Side-chain substitutions in a nanobody against a phage exodeoxyribonuclease

The target was an exodeoxyribonuclease from unclassified Caudoviricetes.

Target sequence: MNHIMLDFETLDTKPSAVVMSVGIVAFDPLANDTIETLRNDPHRKLYLNLQFDDQIKNGRTISEDTIRWWFEDKLAESRSKLKSTDLVSTPLALTLIDNFILKHDIRYSWGNGSDFDNAIYDDLHRTFNRLNRIKYKNKRCARTIFGMTKKKYNPKDYNILEHDAIEDCYFQILRLQDMFRNHLTGIDFS

Starting nanobody, numbered sequentially: EVQLVESGGGLVQAGGSLRLSCAASGFTFNPLVEGWYRQAPGKQRVVVASILAGVIIKYSNSVKGRFTISRDNAKNTVYLQMNSLKPEDTAVYYCAKVRPRRSQGRLVFYTYWGQGTQVTVSS

Folding the sequences together gives this model.
Amino acid sequence: MNHIMLDFETLDTKPSAVVMSVGIVAFDPLANDTIETLRNDPHRKLYLNLQFDDQIKNGRTISEDTIRWWFEDKLAESRSKLKSTDLVSTPLALTLIDNFILKHDIRYSWGNGSDFDNAIYDDLHRTFNRLNRIKYKNKRCARTIFGMTKKKYNPKDYNILEHDAIEDCYFQILRLQDMFRNHLTGIDFS
Amino acid sequence: EVQLVESGGGLVQAGGSLRLSCAASGFTFNPLVEGWYRQAPGKQRVVVASILAGVIIKYSNSVKGRFTISRDNAKNTVYLQMNSLKPEDTAVYYCAKVRPRRSQGRLVFYTYWGQGTQVTVSS
């Protein structure tokens, strides 16, 4: 099990984007997980909420639309109930991810969207003068794999919970495993 | 749940000072925007001072040089120091915190408001 699925939530679409949160799930793309085997294994996942100020002070970006919305004082009157979350500094987040990578002997990282998640992860390391432990040759795009067939996947068929970054990782993992089991066979990641 | 509680309002003579505090009860979320807004009788709520991403600060032109917004990360509290108060500053002052969330691939902003604190500046 040498692979991770990454899911970044960000305030911009560039690699330099301020990161709000990251979800990480360790997996084997050739295994046959179910939503239950993924949910019931707390050791395979890491979810972190990042502070914004250290990223901004180091030149990371917020989208022009978001800045314009703030500058124009267009706070829509909206109210919702939120649960609190713990925040980590960006250097601490990278250390926690490094510990996760080392503990699970991770060699490959995946994101869903061309070079979105992996590009952001690389640029976070550059910003904070840290070494990304995932070799550039070992970065993968799940969307590329999904685009190789006409097979369609519905998150409801997998009982995926909405609005949950870790659940999004689970869905991508289950899709990849199905693709490699049924549509793109004979893959060797060793 | 996160709740916002303002304090520090009251009645003050023109030229005086007040310090407003906004504390989040429970635990914190990571706000994209933290700010102070005010609403005078019969008028719309308007920005007074705002912090974007904990770093970038703006003030309305009417309060520049007189008001200072600040935050204390350890106490999870945002302050508005109001100096050289004028009768025109009379209003209900609200703190707000904005949480960004991704929904259906779009960034959506959820604004949490405090209940407000009255500031009255007499001539």

All structures and changes in binding described here were predicted, not measured.

Step 1 introduced Pro31→Leu and Val33→Trp in the binder's CDR1. Pro31 had grazed target Phe52, and Val33 had rested on target Trp70. With these substitutions, predicted binding weakened. The variant could not be placed reliably on the target, perhaps because tryptophan needed more room than valine had occupied. The starting design remained the running best.

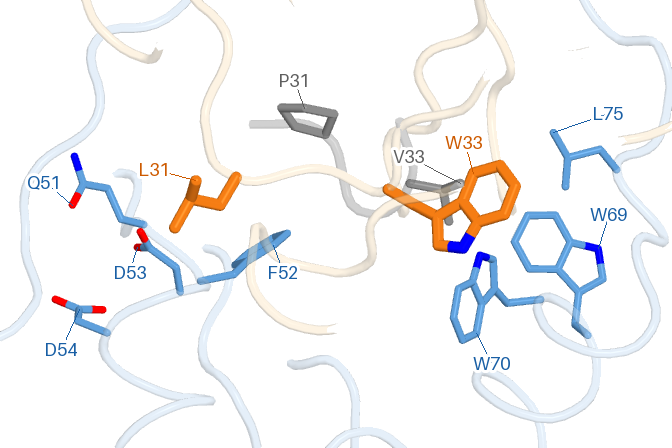
Val33→Trp and Pro31→Leu are overlaid on the earlier pose near target Phe52 and Trp70, with old side chains gray, new ones orange and target residues blue. Only one of the repeated predictions is pictured each time, with dashes for its possible hydrogen bonds; the discussion ignores those that don't recur across predictions.

Step 2 combined Ile56→Leu in CDR2 with Thr111→Glu in CDR3. Binder Ile56 had packed against target Trp70, while Thr111 had brushed target Leu75, Ala76, Ser78 and Arg79. Modelled binding deteriorated, and the pair was dropped. No dependable pose emerged to show whether the altered branching or the added charge mattered.

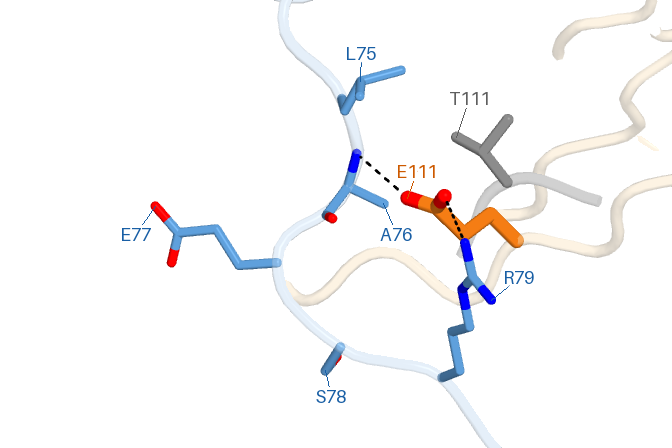
Thr111→Glu is shown beside the target loop from Leu75 to Arg79.

Step 3 paired Leu52→Ile in CDR2 with Arg99→Ser in CDR3. Leu52 had lain against target Ile62 and Trp70, and Arg99 against target Leu82. Calculations indicated that the pair disfavored complex formation, and it was not kept. The new pose was uncertain, though either substitution could have disturbed nonpolar packing.

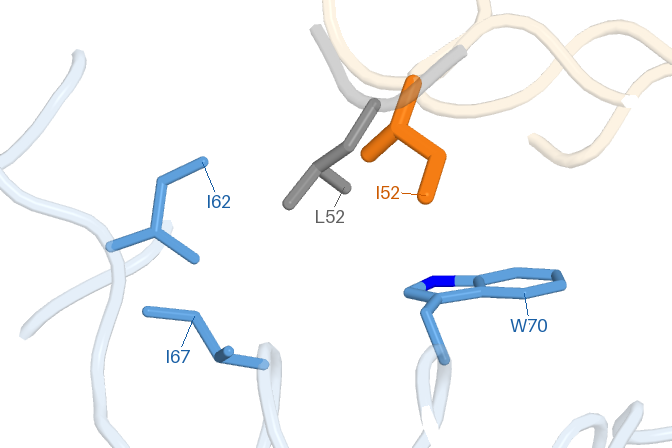
Leu52→Ile is shown with target Ile62, Ile67 and Trp70.

Step 4 tried Leu52→Phe and Tyr112→Asp. Leu52 had contacted target Ile62 and Trp70, while Tyr112 in CDR3 had touched target Ser80 and Leu82 and hydrogen-bonded to the Ser80 backbone. The variant was predicted to bind about as well as the running best, which stayed in place. In a shifted pose, the new phenylalanine met target Ile67 and Trp70, Asp112 only skimmed the target, and binder Val55 lost some packing. The ring's contacts may have offset those losses.

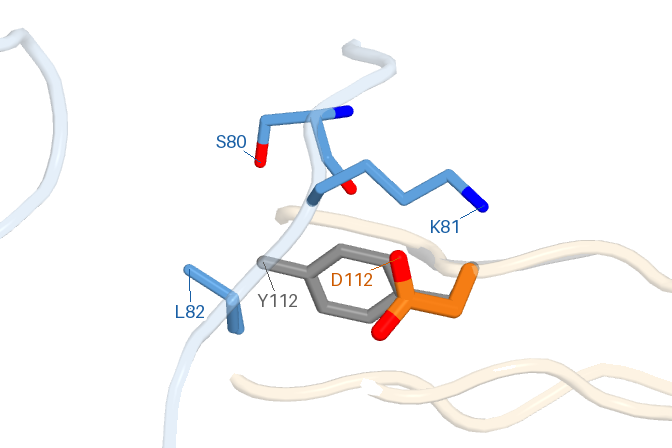
Tyr112→Asp is shown near target Ser80, Lys81 and Leu82, with the old binder overlaid on the new pose.

Step 5 made Arg99→Phe and Gln104→Gly in CDR3. Arg99 had leaned on target Leu82, whereas Gln104 had no lasting contact. The computed verdict was a large improvement, and this variant became the running best. Phe99 still packed against target Leu82, and Gly104 made no steady contact. Binder Tyr112 gained a hydrogen bond to the backbone of target Lys81, which lost its salt bridge to binder Glu1. An aromatic ring plausibly suited the nonpolar leucine better than a charged side chain, although glycine could also have helped the loop settle.

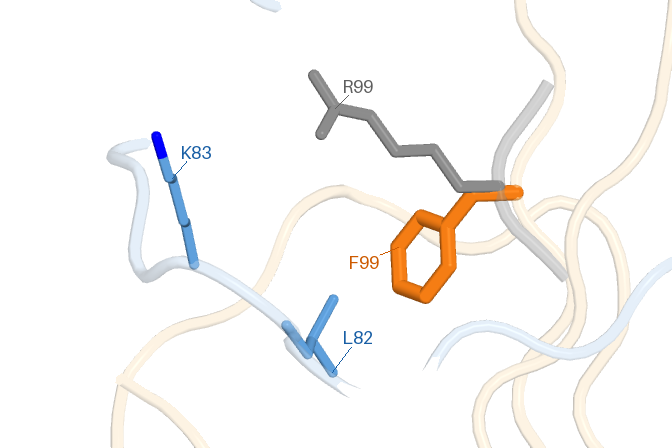
Arg99→Phe is shown with target Leu82 and Lys83.

Step 6 combined Leu52→Ile, beside target Ile62 and Trp70, with Tyr110→Glu in CDR3. Tyr110 had packed against target Glu77 and Arg79 and hydrogen-bonded to the latter. When these entered the running best, predicted binding weakened greatly, and both were discarded. No reliable pose was found. Glutamate may have sacrificed the ring's packing while being repelled by target Glu77.

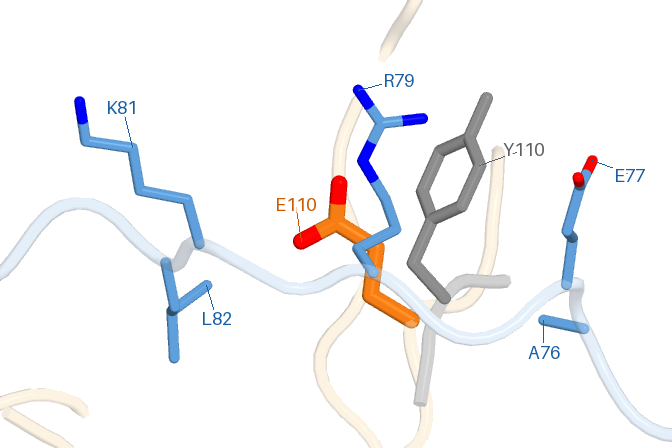
Tyr110→Glu is shown with target Glu77 and Arg79.

Step 7 introduced Phe29→Gly in CDR1 and Phe109→Val in CDR3. Phe29 had rested on target Thr85, and Phe109 on target Thr66 and Trp69. Modelled binding deteriorated sharply, leaving the running best unchanged. Gly29 merely grazed target Leu87, Val109 touched target Trp69 and Ala76 but not Thr66, and the binder's N terminus lost contacts. Removing both rings probably left gaps that new packing elsewhere could not make up for.

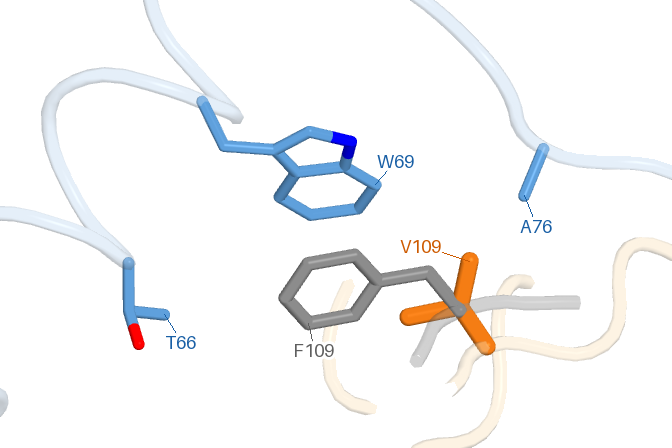
Phe109→Val is shown with target Thr66, Trp69 and Ala76.

Step 8 tried Phe29→Leu and Leu52→Ser. The phenylalanine had touched target Thr85, and the leucine target Ile62 and Trp70. Calculations indicated that the pair strongly disfavored the complex, so it was set aside. The pose was unresolved, but a small, polar serine would be expected to cover that hydrophobic patch poorly.

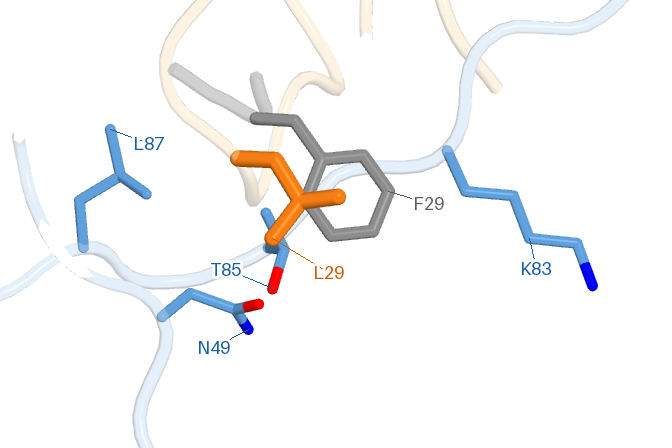
Phe29→Leu is overlaid on the earlier pose near target Thr85 and Leu87.

Step 9 made Phe109→Gly and Tyr110→Asn. Phe109 had covered target Thr66 and Trp69, and Tyr110 target Glu77 and Arg79. Next to the running best, the variant was predicted to bind far worse and was dropped. It had no convincing pose, possibly because CDR3 had lost much of its packing surface and become more flexible.

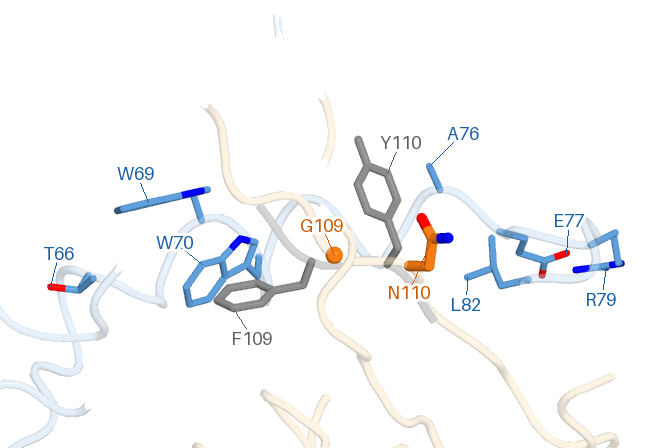
Phe109→Gly and Tyr110→Asn are shown with target Thr66, Trp69, Glu77 and Arg79.

Step 10 paired Asn30→Tyr in CDR1 with Leu52→Ile. Asn30 had nestled against target Gln51, Phe52 and Leu87, and Leu52 against target Ile62 and Trp70. The computed verdict was much worse binding, and neither was kept. No pose could be trusted, though tyrosine may have crowded the site. Leu52→Ile had now appeared in three unfavorable pairs, which cast suspicion on it without isolating its effect.

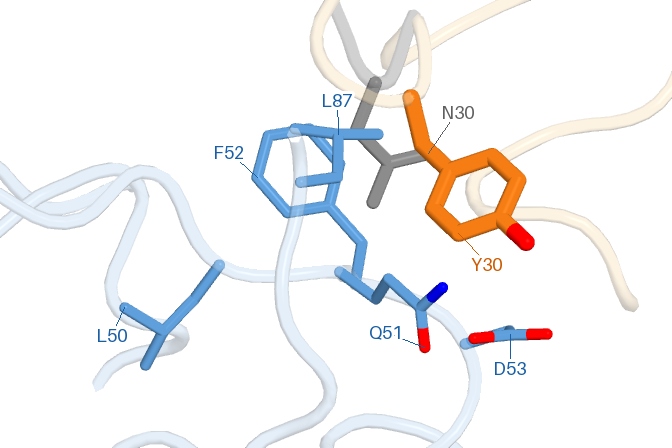
Asn30→Tyr is overlaid on the earlier pose near target Gln51, Phe52 and Leu87.

Step 11 introduced Leu52→Trp and Val55→Trp in CDR2. Leu52 had met target Ile62 and Trp70, and Val55 target Asp53, Ile56 and Lys57. With both in the running best, predicted binding weakened severely, and the variant was rejected. Its placement was uncertain, and two indole rings may have been too bulky for this surface.

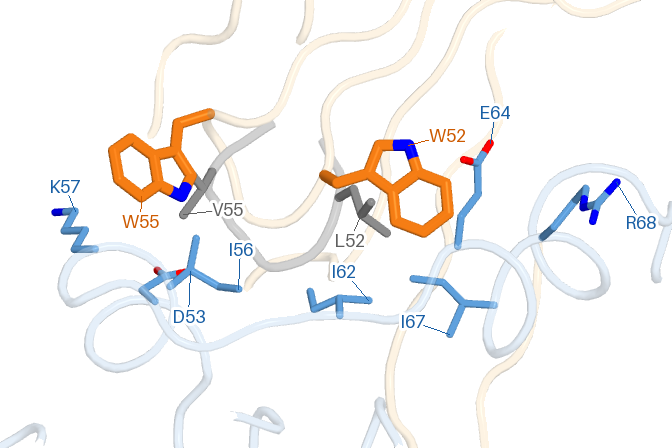
Leu52→Trp and Val55→Trp are shown with target Asp53, Ile56, Lys57 and Ile62.

Step 12 made Phe29→Tyr and Pro31→Thr in CDR1. Phe29 had packed against target Thr85, while Pro31 had lightly touched target Phe52. Modelled binding improved, and both substitutions joined the running best. Tyr29 kept target Thr85 and also reached Leu82, whereas Thr31 remained marginal. Binder Tyr112 traded its hydrogen bond to target Lys81 for packing against Ser80. Tyrosine's longer reach may have helped, but so might freeing the backbone from proline.

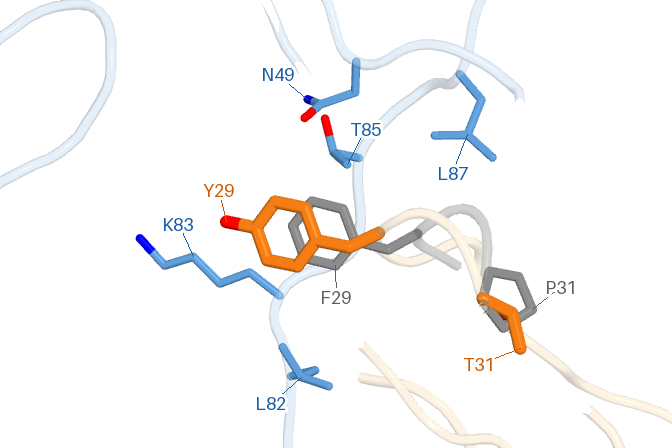
Phe29→Tyr and Pro31→Thr are shown with target Leu82, Thr85 and Leu87.

Step 13 combined Lys58→Tyr in CDR2 with Thr111→Tyr. Lys58 had packed against target Trp70, hydrogen-bonded to the Trp70 and Phe71 backbone, and formed a salt bridge with Asp73. Thr111 had by now settled on target Ala76, hydrogen-bonding to the backbone there and at Glu77 and Arg79. Calculations indicated that the pair strongly disfavored binding, and it was dropped. Tyr58 lay on target Trp70 and Phe71, while Tyr111 touched target Trp69 and Ala76 and bonded to the Lys74 backbone. These contacts apparently could not replace the original polar network.

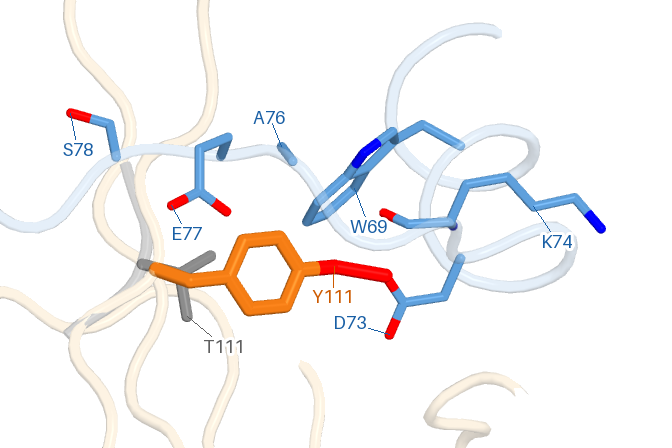
Thr111→Tyr is shown with target Trp69, Lys74 and Ala76.

Step 14 tried Asn30→Lys and Ala53→Val. Asn30 had hydrogen-bonded to the backbone of target Leu50 and touched Phe52 and Leu87, while Ala53 in CDR2 had fitted against target Phe52 and Ile56. Compared with the running best, which was retained, the variant was predicted to bind far worse. The pose shifted, leaving Lys30 brushing target Glu9 and Met20, Val53 on target Phe52 alone, and binder Arg102 without its salt bridge to target Glu9. The larger side chains may have displaced the binder.

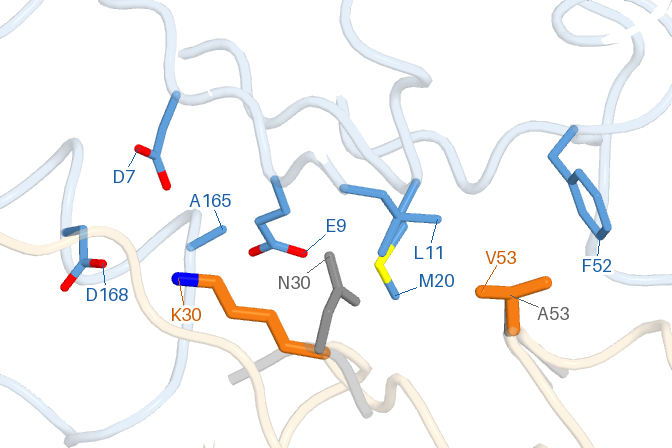
Asn30→Lys and Ala53→Val are shown near target Glu9, Met20 and Phe52, with the old binder overlaid on the new pose.

Step 15 paired Leu32→Tyr in CDR1 with Thr111→His. Leu32 had touched target Thr66, and Thr111 had held the target backbone at Ala76, Glu77 and Arg79. The computed verdict was a large decline, and neither was carried forward. The binder adopted a different pose, with Tyr32 lacking steady contact and His111 against target Trp69. One or both rings may not have fitted the original arrangement.

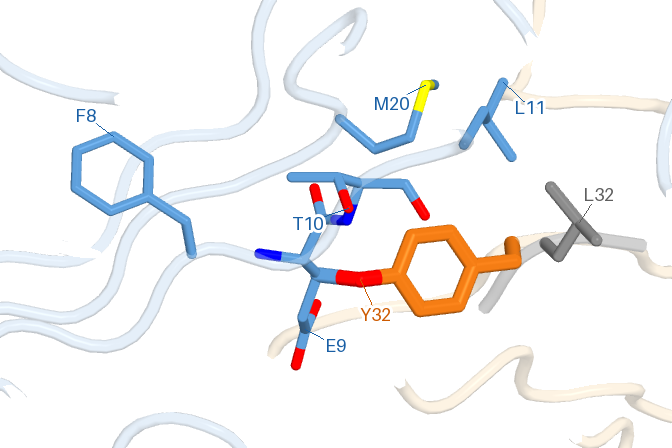
Leu32→Tyr is shown near target Glu9, Leu11 and Met20, with the old binder overlaid on the new pose.

Step 16 made Arg101→Tyr and Phe109→Ile in CDR3. Arg101 had grazed target Met20, and Phe109 had spanned target Thr66 and Trp69. On their introduction, predicted binding weakened greatly, so the running best stood. Tyr101 found no stable partner, and Ile109 touched target Trp69 and Ala76. Like valine, isoleucine seemed too short to reach target Thr66, although the contacts alone did not clearly explain so large a loss.

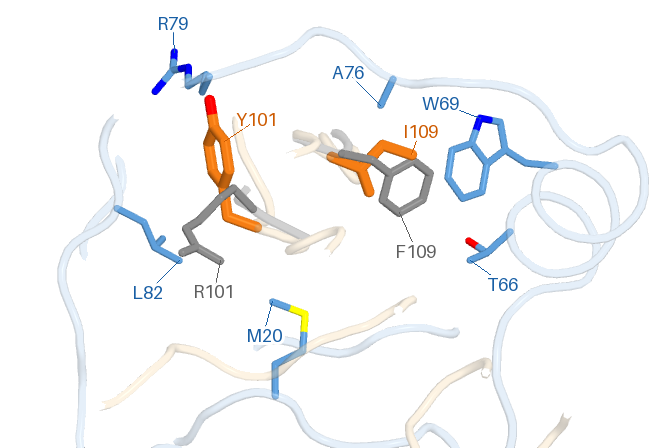
Phe109→Ile and Arg101→Tyr are shown with target Met20, Thr66, Trp69 and Ala76.

Step 17 combined Phe109→Val with Thr111→Asp. Phe109 had rested on target Thr66 and Trp69, and Thr111 had bonded to target Ala76, Glu77 and Arg79. Modelled binding deteriorated sharply, and the pair was discarded. Val109 touched only target Ala76, Asp111 skimmed the target loop, and binder Tyr110 and Trp113 lost hydrogen bonds to it. Reduced packing and a negative charge near target Glu77 may have loosened this stretch of CDR3.

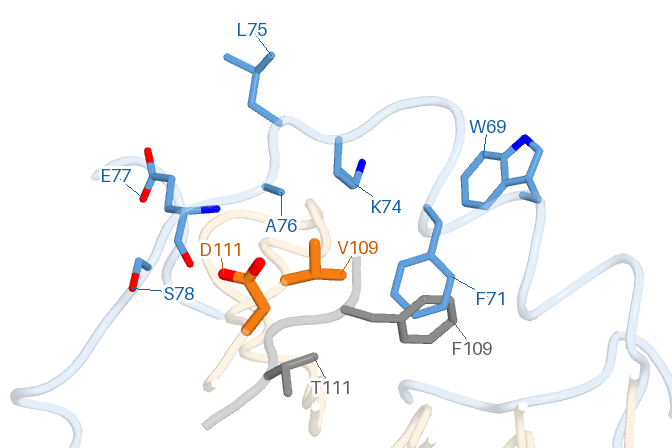
Thr111→Asp and Phe109→Val are shown with target Trp69, Ala76, Glu77 and Ser78.

The overall best design came from step 12 and carried Phe29→Tyr, Pro31→Thr, Arg99→Phe and Gln104→Gly. Its interface was modelled with confidence, and it was predicted to bind far better than the start.

Final sequence: EVQLVESGGGLVQAGGSLRLSCAASGFTYNTLVEGWYRQAPGKQRVVVASILAGVIIKYSNSVKGRFTISRDNAKNTVYLQMNSLKPEDTAVYYCAKVFPRRSGGRLVFYTYWGQGTQVTVSS

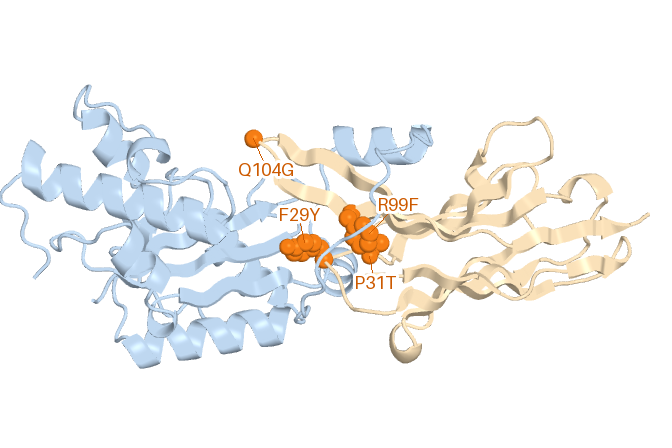
The final complex is shown with the target pale blue, the binder pale orange and side chains that differ from the start as orange spheres.

The predictions favored aromatic side chains at binder positions 29 and 99, both against target Leu82, although paired substitutions left individual contributions unresolved. They also favored keeping Phe109 on target Thr66 and Trp69, and Tyr110 on target Glu77 and Arg79. Target Trp70 was best served by moderately sized hydrophobic residues at binder positions 33, 52 and 56, with phenylalanine tolerated at 52 in one pairing.

The favored polar anchors were binder Asn30, Lys58 and Thr111, each hydrogen-bonded to the target backbone, along with salt bridges from Lys58 to target Asp73 and from Arg102 to target Glu9. The predictions disfavored variants that removed the rings at binder positions 29, 109 or 110, put acidic residues at 110 or 111, replaced Lys58 with tyrosine, placed isoleucine, serine or tryptophan at 52, or added bulk at 30, 32, 33, 53, 55 or 111.